# Mutating a minibinder against a gammaproteobacterial acyl-CoA thioesterase

Target, an acyl-CoA thioesterase from Gammaproteobacteria: MAKSKSLLTSHTIEVEVPFFDTDPMGITWHGNYVKYFELVRCALLEKIGYGYRDMANSGFSWPIVDMRVKYVKSSTFFQKINVQATIVEYENRLKIEYRITDKETAVTITKGFTIQVAVDIESGEMCFCSPSILIEKLQP

Starting binder, 64 residues: GELVYESENFKIYVEPFRDKVYFIVVDKNGNVIFLRALLKKLLNKKKIKRITEEIVEDFKKEFQ

Folding the sequences together gives this model.
């Protein structure tokens, strides 16, 4: 079972794959899974009180510096999928792991991670330690 | 993108796009099975070659 911290560091959204996200064969185009990662990431960051508006206001940008996606099984239009994001590192970099599963069968469709690093907007320099505003949201 | 590795089982393409460099692994049937994207300004030619070699080793294991 997840620890109590997981209530603030993990989030799941349900997506019904839109027709327009699929290729002519009705298969979800691989690039759209990155869009689904972004949707759940935005929701997770809002949940902890450090969404993109908060990031901009804090004086930091958070570029993705590394992303990996493994495409395990295809999905089709109108399929209902669960898109889960979990923050697994936050002190020096923000690493978020993703898992996309079929809502009915729980079979893994896609998994991956993103790594973001805080960049001071004014200086343009990457931060070695994550800003305290992020750490405060995630520390127990 | 540029084809940087090819075997019987998979191919690897490298494509710079906007601020990132994309590494795309395609199986023999043309399906994309893996994608990695790295911030372009953190890369050079040596790093791209090293990362390509790491992906090659990972996927050789997958197809054994």
């Amino acid at each position: 079972m997840a620890k109590s911290k997981s209530l603030l560091t993990s989030h799941t959204i349900e997506v019904e794959v839109p027709f327009f996200d699929t290729d002519p064969m009705g298969i979800t185009w691989h690039g759209n899974y990155v869009k689904y990662f972004e949707l759940v990431r935005c929701a997770l960051l809002e949940k902890i009180g450090y969404g993109y508006r908060d990031m901009a206001n804090s004086g930091f940008s958070w570029p993705i510096v590394d992303m990996r996606v493994k495409y395990v099984k295809s999905s089709t239009f109108f399929q209902k999928i669960n898109v889960q994001a979990t923050i697994v590192e936050y002190e020096n970099r923000l690493k978020i792991e993703y898992r996309i599963t079929d809502k009915e069968t729980a079979v893994t469709i896609t998994k991956g991670f993103t790594i973001q690093v805080a960049v001071d907007i004014e200086s343009g320099e990457m931060c070695f330690c994550s800003p305290s505003i992020l750490i405060e949201k995630l520390q127990p | 993108g540029e084809l940087v590795y090819e075997s019987e089982n998979f191919k690897i393409y490298v494509e710079p796009f906007r601020d990132k460099v994309y590494f795309i692994v395609v199986d023999k049937n043309g399906n994309v099975i893996f994608l990695r994207a790295l911030l372009k300004k953190l890369l050079n030619k040596k790093k791209i070659k090293r990362i390509t070699e790491e992906i090659v080793e990972d996927f050789k294991k997958e197809f054994q």

The site centres on target strand V65–Y71, with P63, I64 and M126 in nearby loops and H30 in a helix. Binder strand 4 lies alongside it, and its I33, L35, A37 and L39 form backbone hydrogen bonds with target Y71, V69, M67 and V65, respectively. All structures and binding effects here are computed, not measured.

Each trial mutates the template, the best design so far. Residues belong to the binder unless marked as the target's.

## Strand 4 and the neighbouring strand 3

Trial 1, K20→F + F34→Y + L35→M, is predicted to boost binding. On strand 4, M35 keeps leucine's contacts with target V69 and Y71 and also reaches target M67, perhaps because its flexible chain fits this hydrophobic patch better. Y34 still lies against target R68, V69 and K70, and F20, on strand 3, touches target I64 as lysine does. No mutation can be credited alone, and all three enter the template.

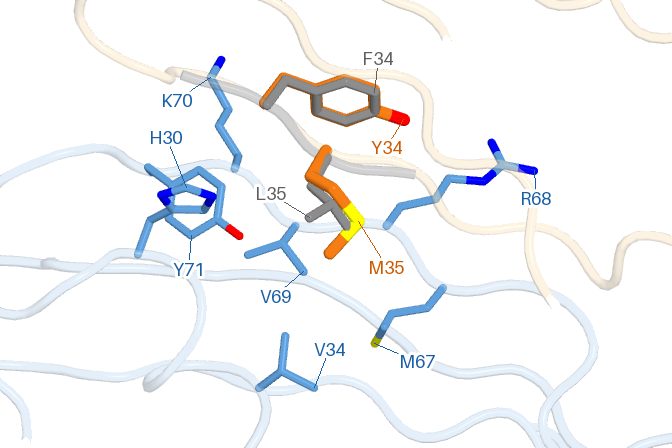
L35→M and F34→Y near target M67, R68, V69, K70 and Y71, with old side chains gray, new ones orange and target residues blue. The close-ups each come from a single predicted structure, whose polar contacts are dashed; the text follows the consensus of the predictions, so the two can differ.

Trial 2, I33→E + A37→K + K41→R, is predicted to diminish binding sharply. The binder can no longer be placed reliably. Loop residue K41 only grazes target M126 in the template, so the likelier cause is the new charge on the pairing strand, including a lysine where alanine rests against target M67.

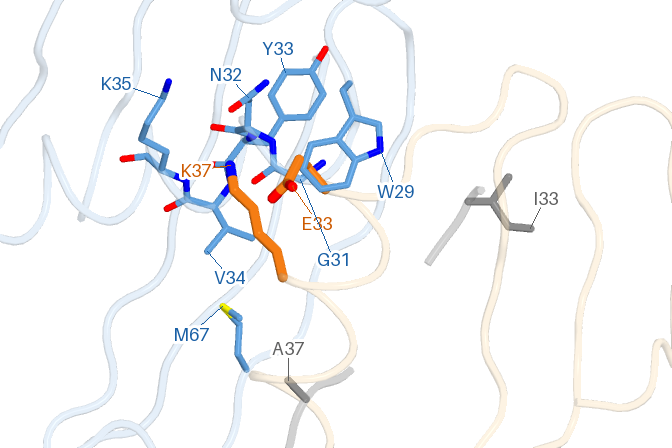
A37→K and I33→E, with the variant laid onto the template's pose, near target W29, Y33, V34 and M67.

In trial 3, Y34→K + R36→N + L38→W greatly diminishes predicted binding. The binder adopts a different pose, in which K34 takes over R36's salt bridge to target D66. N36 makes only glancing contact, and W38 finds no stable partner. Moving the salt bridge does not seem to make up for the lost packing.

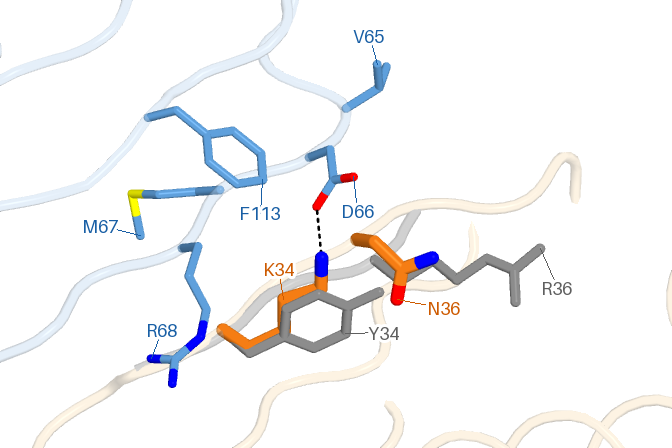
Y34→K and R36→N near target V65, D66 and R68, with the old binder laid onto the new pose.

With F20→Y + L39→M, trial 4 is predicted to boost binding. Y20 keeps the packing on target I64 and adds a hydrogen bond to its backbone, which phenylalanine's side chain cannot make. M39 retains the contacts with target V65 and extends to target P63. Either gain could contribute, and both mutations join the template.

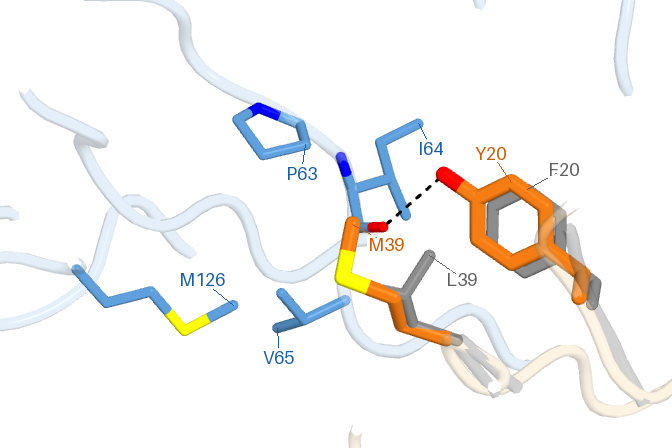
L39→M and F20→Y beside target P63, I64, V65 and M126.

## The ends of the paired strands

Trial 5 combines Y20→F + Y34→G + E62→K and is predicted to diminish binding severely. Glycine gives up nearly all of the ring's packing, and F20 lacks the bond to target I64. In the helix, K62 replaces a salt bridge to target K70 with a positive charge near target R68. The pose shifts, and target Y71 bonds to the backbone of V32 instead of I33.

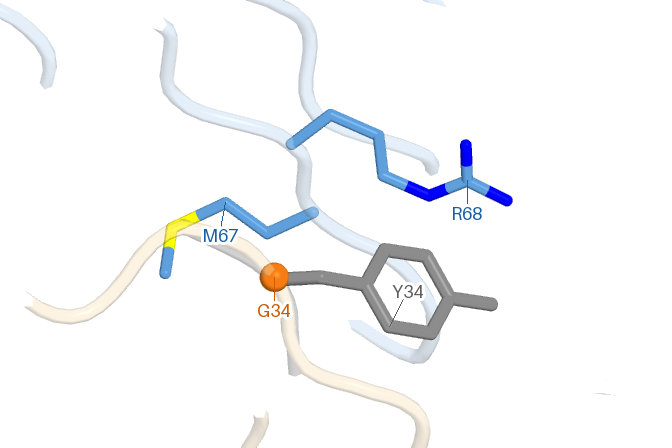
Y34→G near target M67 and R68, with the old binder laid onto the new pose.

For I33→V + M39→L, trial 6, the prediction is diminished binding. Both backbone bonds survive, but leucine falls short of target P63. Packing also thins between the two positions: Y34 loses target V69, M35 loses target Y71 and R36 loses target R68.

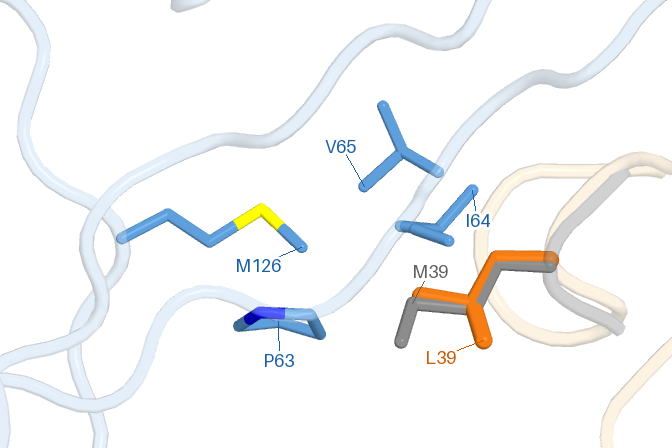
M39→L beside target P63, V65 and M126.

Trial 7, Y20→F + L38→Y, is predicted to diminish binding substantially. F20 still touches target I64 without the hydrogen bond, while Y38 lies against target D66 as leucine does. The missing hydroxyl is a plausible cause, although the added bulk at 38 may also matter.

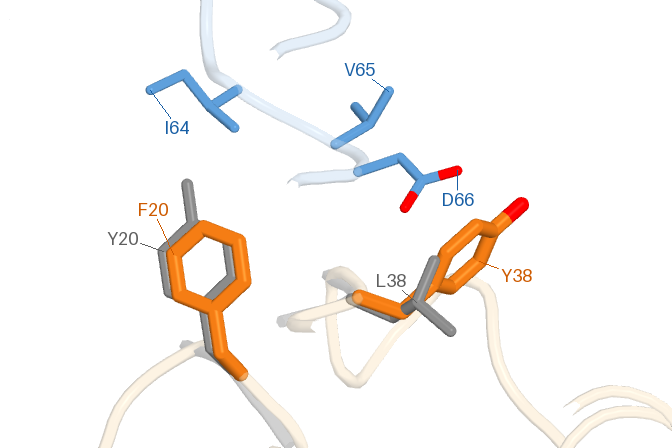
L38→Y and Y20→F beside target I64, V65 and D66.

In trial 8, Y34→P + L38→A + M39→A is predicted to diminish binding drastically. No dependable pose emerges. Proline probably distorts strand 4, and the alanines remove most of the side chains that cover target P63, V65 and D66.

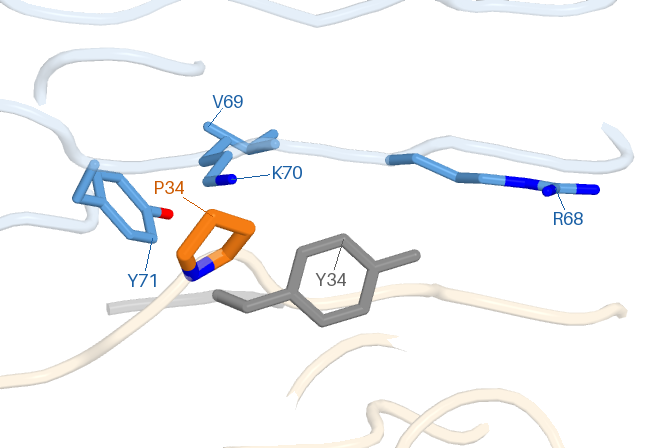
Y34→P near target R68, V69 and K70, with the variant laid onto the template's pose.

## Behind the interface and along its centre

Trial 9, N9→D + I12→V + F17→E, is predicted to boost binding. Positions 9 and 17 lie in loops and 12 in strand 2. None touches the target steadily before or after, so contacts do not explain the gain, though an effect on the fold or overall charge is possible. All three are carried into the template.

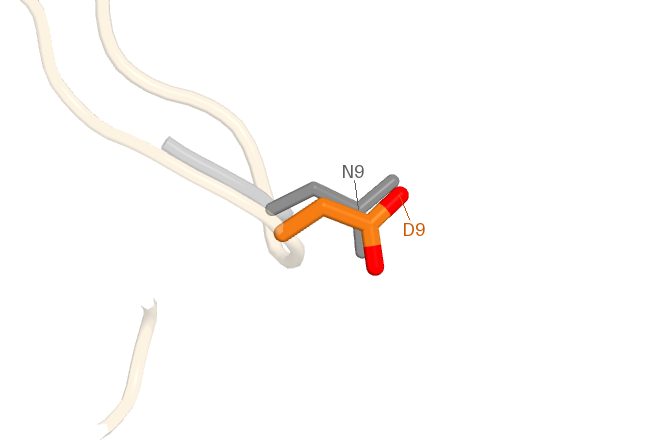
N9→D, with no target residue close enough to be drawn.

Y20→F + M35→F, trial 10, greatly diminishes predicted binding. F35 touches target M67, V69 and Y71, but F20 trades the bond to target I64 for packing on target V65. A37 also loses its packing on target M67, and M39 leaves target P63, suggesting that the strand sits less snugly.

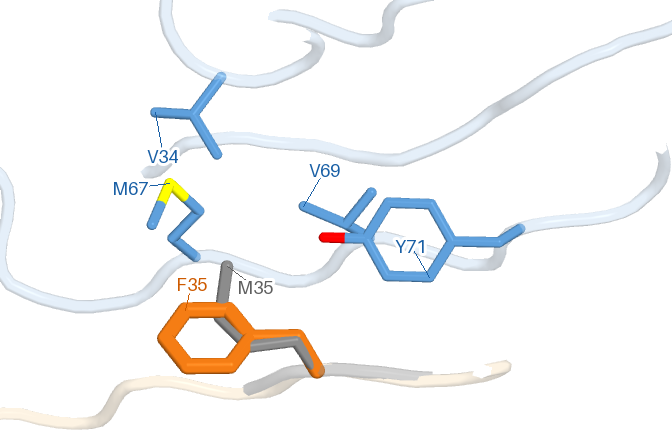
M35→F among target V34, M67, V69 and Y71.

Trial 11 introduces I33→L + A37→Y, which is predicted to diminish binding steeply. The backbone bonds persist, and Y34 gains a hydrogen bond to target R68. However, Y34 loses target V69, and M35 loses target M67 and Y71. A large ring at 37 may disturb its neighbours' packing.

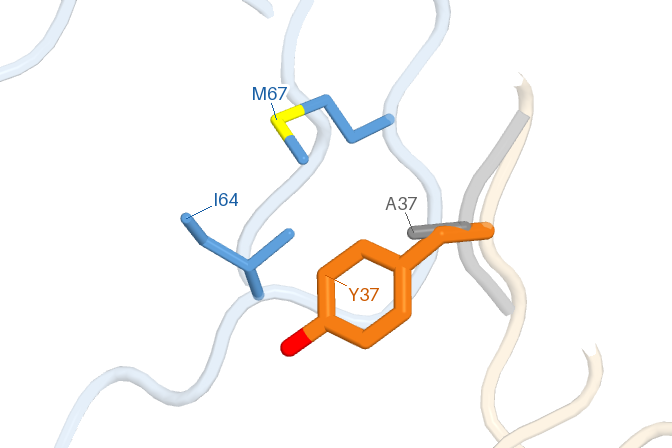
A37→Y beside target I64 and M67.

## Around target D66 and R68

Trial 12, R36→Q + M39→L, is predicted to leave binding about the same. Glutamine replaces the salt bridge to target D66 with a hydrogen bond and removes a positive charge beside target R68, effects that may cancel. L39 again loses target P63, so that contact appears dispensable here. The template stays as it is.

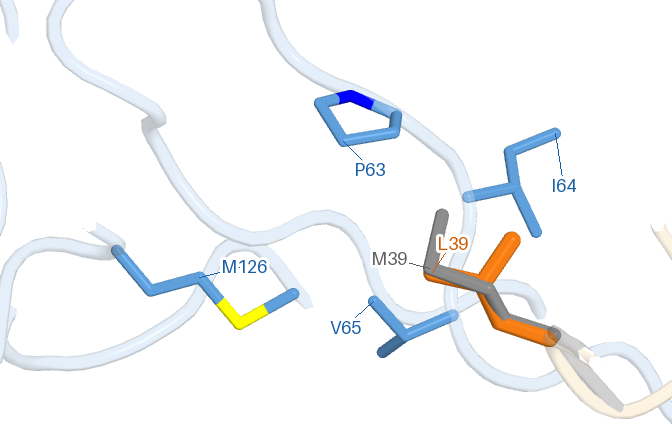
M39→L near target P63, I64 and V65.

With Y34→A + L38→F in trial 13, predicted binding diminishes sharply. A34 touches target K70 but gives up the ring's packing on target R68 and V69, and M35 loses target Y71. F38 merely keeps the contact with target D66, and a new contact between F59 and target K70 apparently does not compensate.

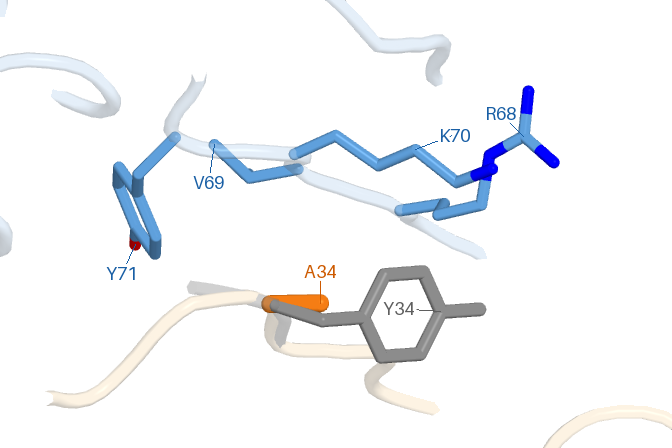
Y34→A beside target R68, V69 and K70.

Trial 14, R36→Q + L38→T + L42→Y, leaves predicted binding essentially unchanged. Q36 gives up the salt bridge to target D66, but threonine's hydroxyl now bonds to that carboxylate, possibly offsetting the loss. In the loop, Y42 covers target V65 and M126 as leucine does. These mutations are not kept.

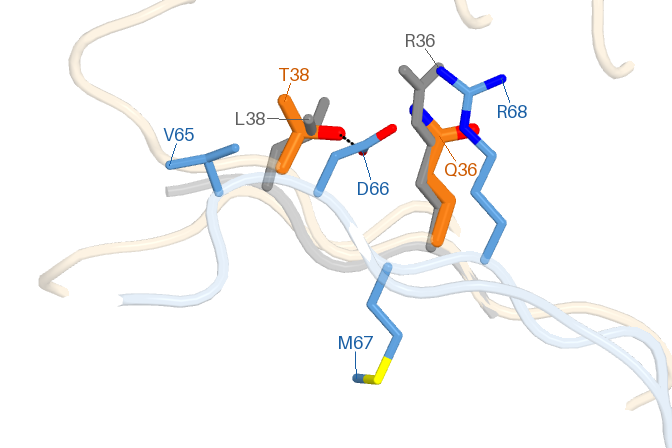
R36→Q and L38→T near target D66 and R68.

## The strand pair from target I64 to Y71

In trial 15, Y20→G + Y34→F + M35→E is predicted to diminish binding severely. The model finds no trustworthy placement. F34 is compatible with the starting pose, so suspicion falls on glycine removing the bond to target I64 and on glutamate bringing charge against target M67 and Y71.

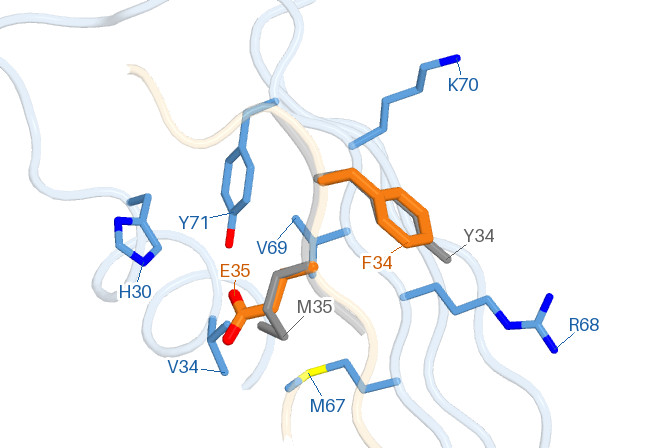
M35→E and Y34→F near target M67, V69 and Y71, with the variant laid onto the template's pose.

Trial 16, I33→M + Y34→I, is predicted to diminish binding. M33 keeps the backbone bond to target Y71. I34 holds target R68 but exchanges target V69 for target K70, while M35 loses target M67. Isoleucine suits a strand, yet may be a poor substitute for a flat ring here.

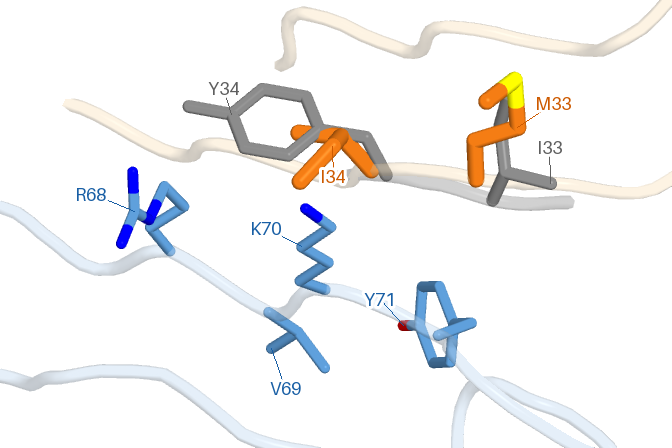
Y34→I and I33→M beside target R68, V69, K70 and Y71.

A37→E + L38→F + M39→L, trial 17, is predicted to diminish binding greatly. The pose is too uncertain to yield contacts. Since L39 is tolerated in trial 12, the likelier causes are the charge facing target M67 and the ring at 38.

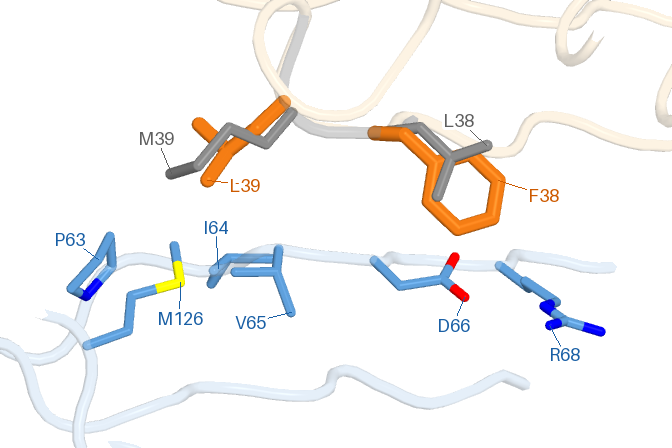
L38→F and M39→L near target P63, V65 and D66, with the variant laid onto the template's pose.

In trial 18, Y20→R + A37→N diminishes predicted binding. Arginine preserves the hydrogen bond to the backbone of target I64. N37 keeps its backbone bond, but neither it nor M35 packs against target M67, and M39 loses target P63. A polar amide may be a poor partner for the target's methionine.

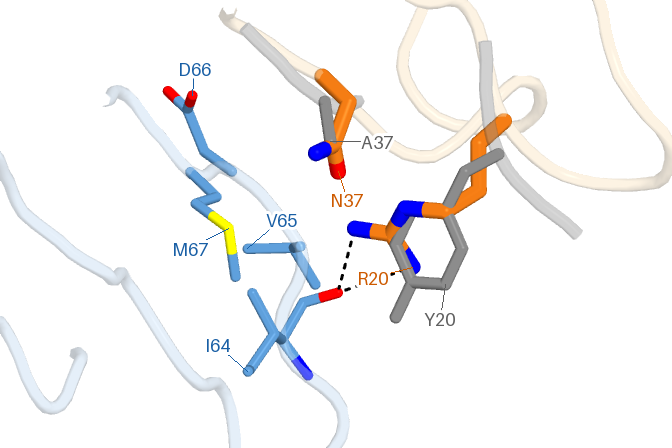
A37→N and Y20→R near target I64 and M67.

## The whole interface

The best design is the template from trial 9, predicted to bind far better than the start. It carries N9→D + I12→V + F17→E + K20→Y + F34→Y + L35→M + L39→M.

Final binder: GELVYESEDFKVYVEPERDYVYFIVVDKNGNVIYMRALMKKLLNKKKIKRITEEIVEDFKKEFQ

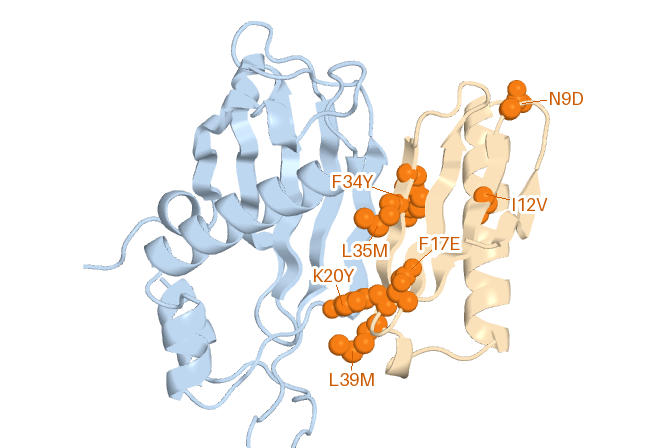
The final complex, with the target pale blue, the binder pale orange and side chains that differ from the start as orange spheres.

The predictions favor a binder strand that pairs with target V65–Y71 through the backbones of positions 33, 35, 37 and 39. Side-chain preferences are inferences, since every trial combines mutations. They point to isoleucine at 33, methionine at 35 against target M67 and Y71, a small alanine at 37, and methionine at 39, where leucine can also serve. Around these, the predictions favor tyrosine at 34 across target R68 and V69, and tyrosine at 20 bonding to the backbone of target I64.

Near target D66 there is more freedom, with arginine or glutamine at 36 and leucine or threonine at 38. The best design also keeps V32 against target H30 and Y71, L42 against target V65 and M126, and E62 paired with target K70. The changes to avoid are those that accompany large predicted losses: charge at 33, 35 or 37, aromatic rings at 35, 37 or 38, glycine, alanine, proline or lysine at 34, lysine at 62, and loss of the hydrogen bond from 20.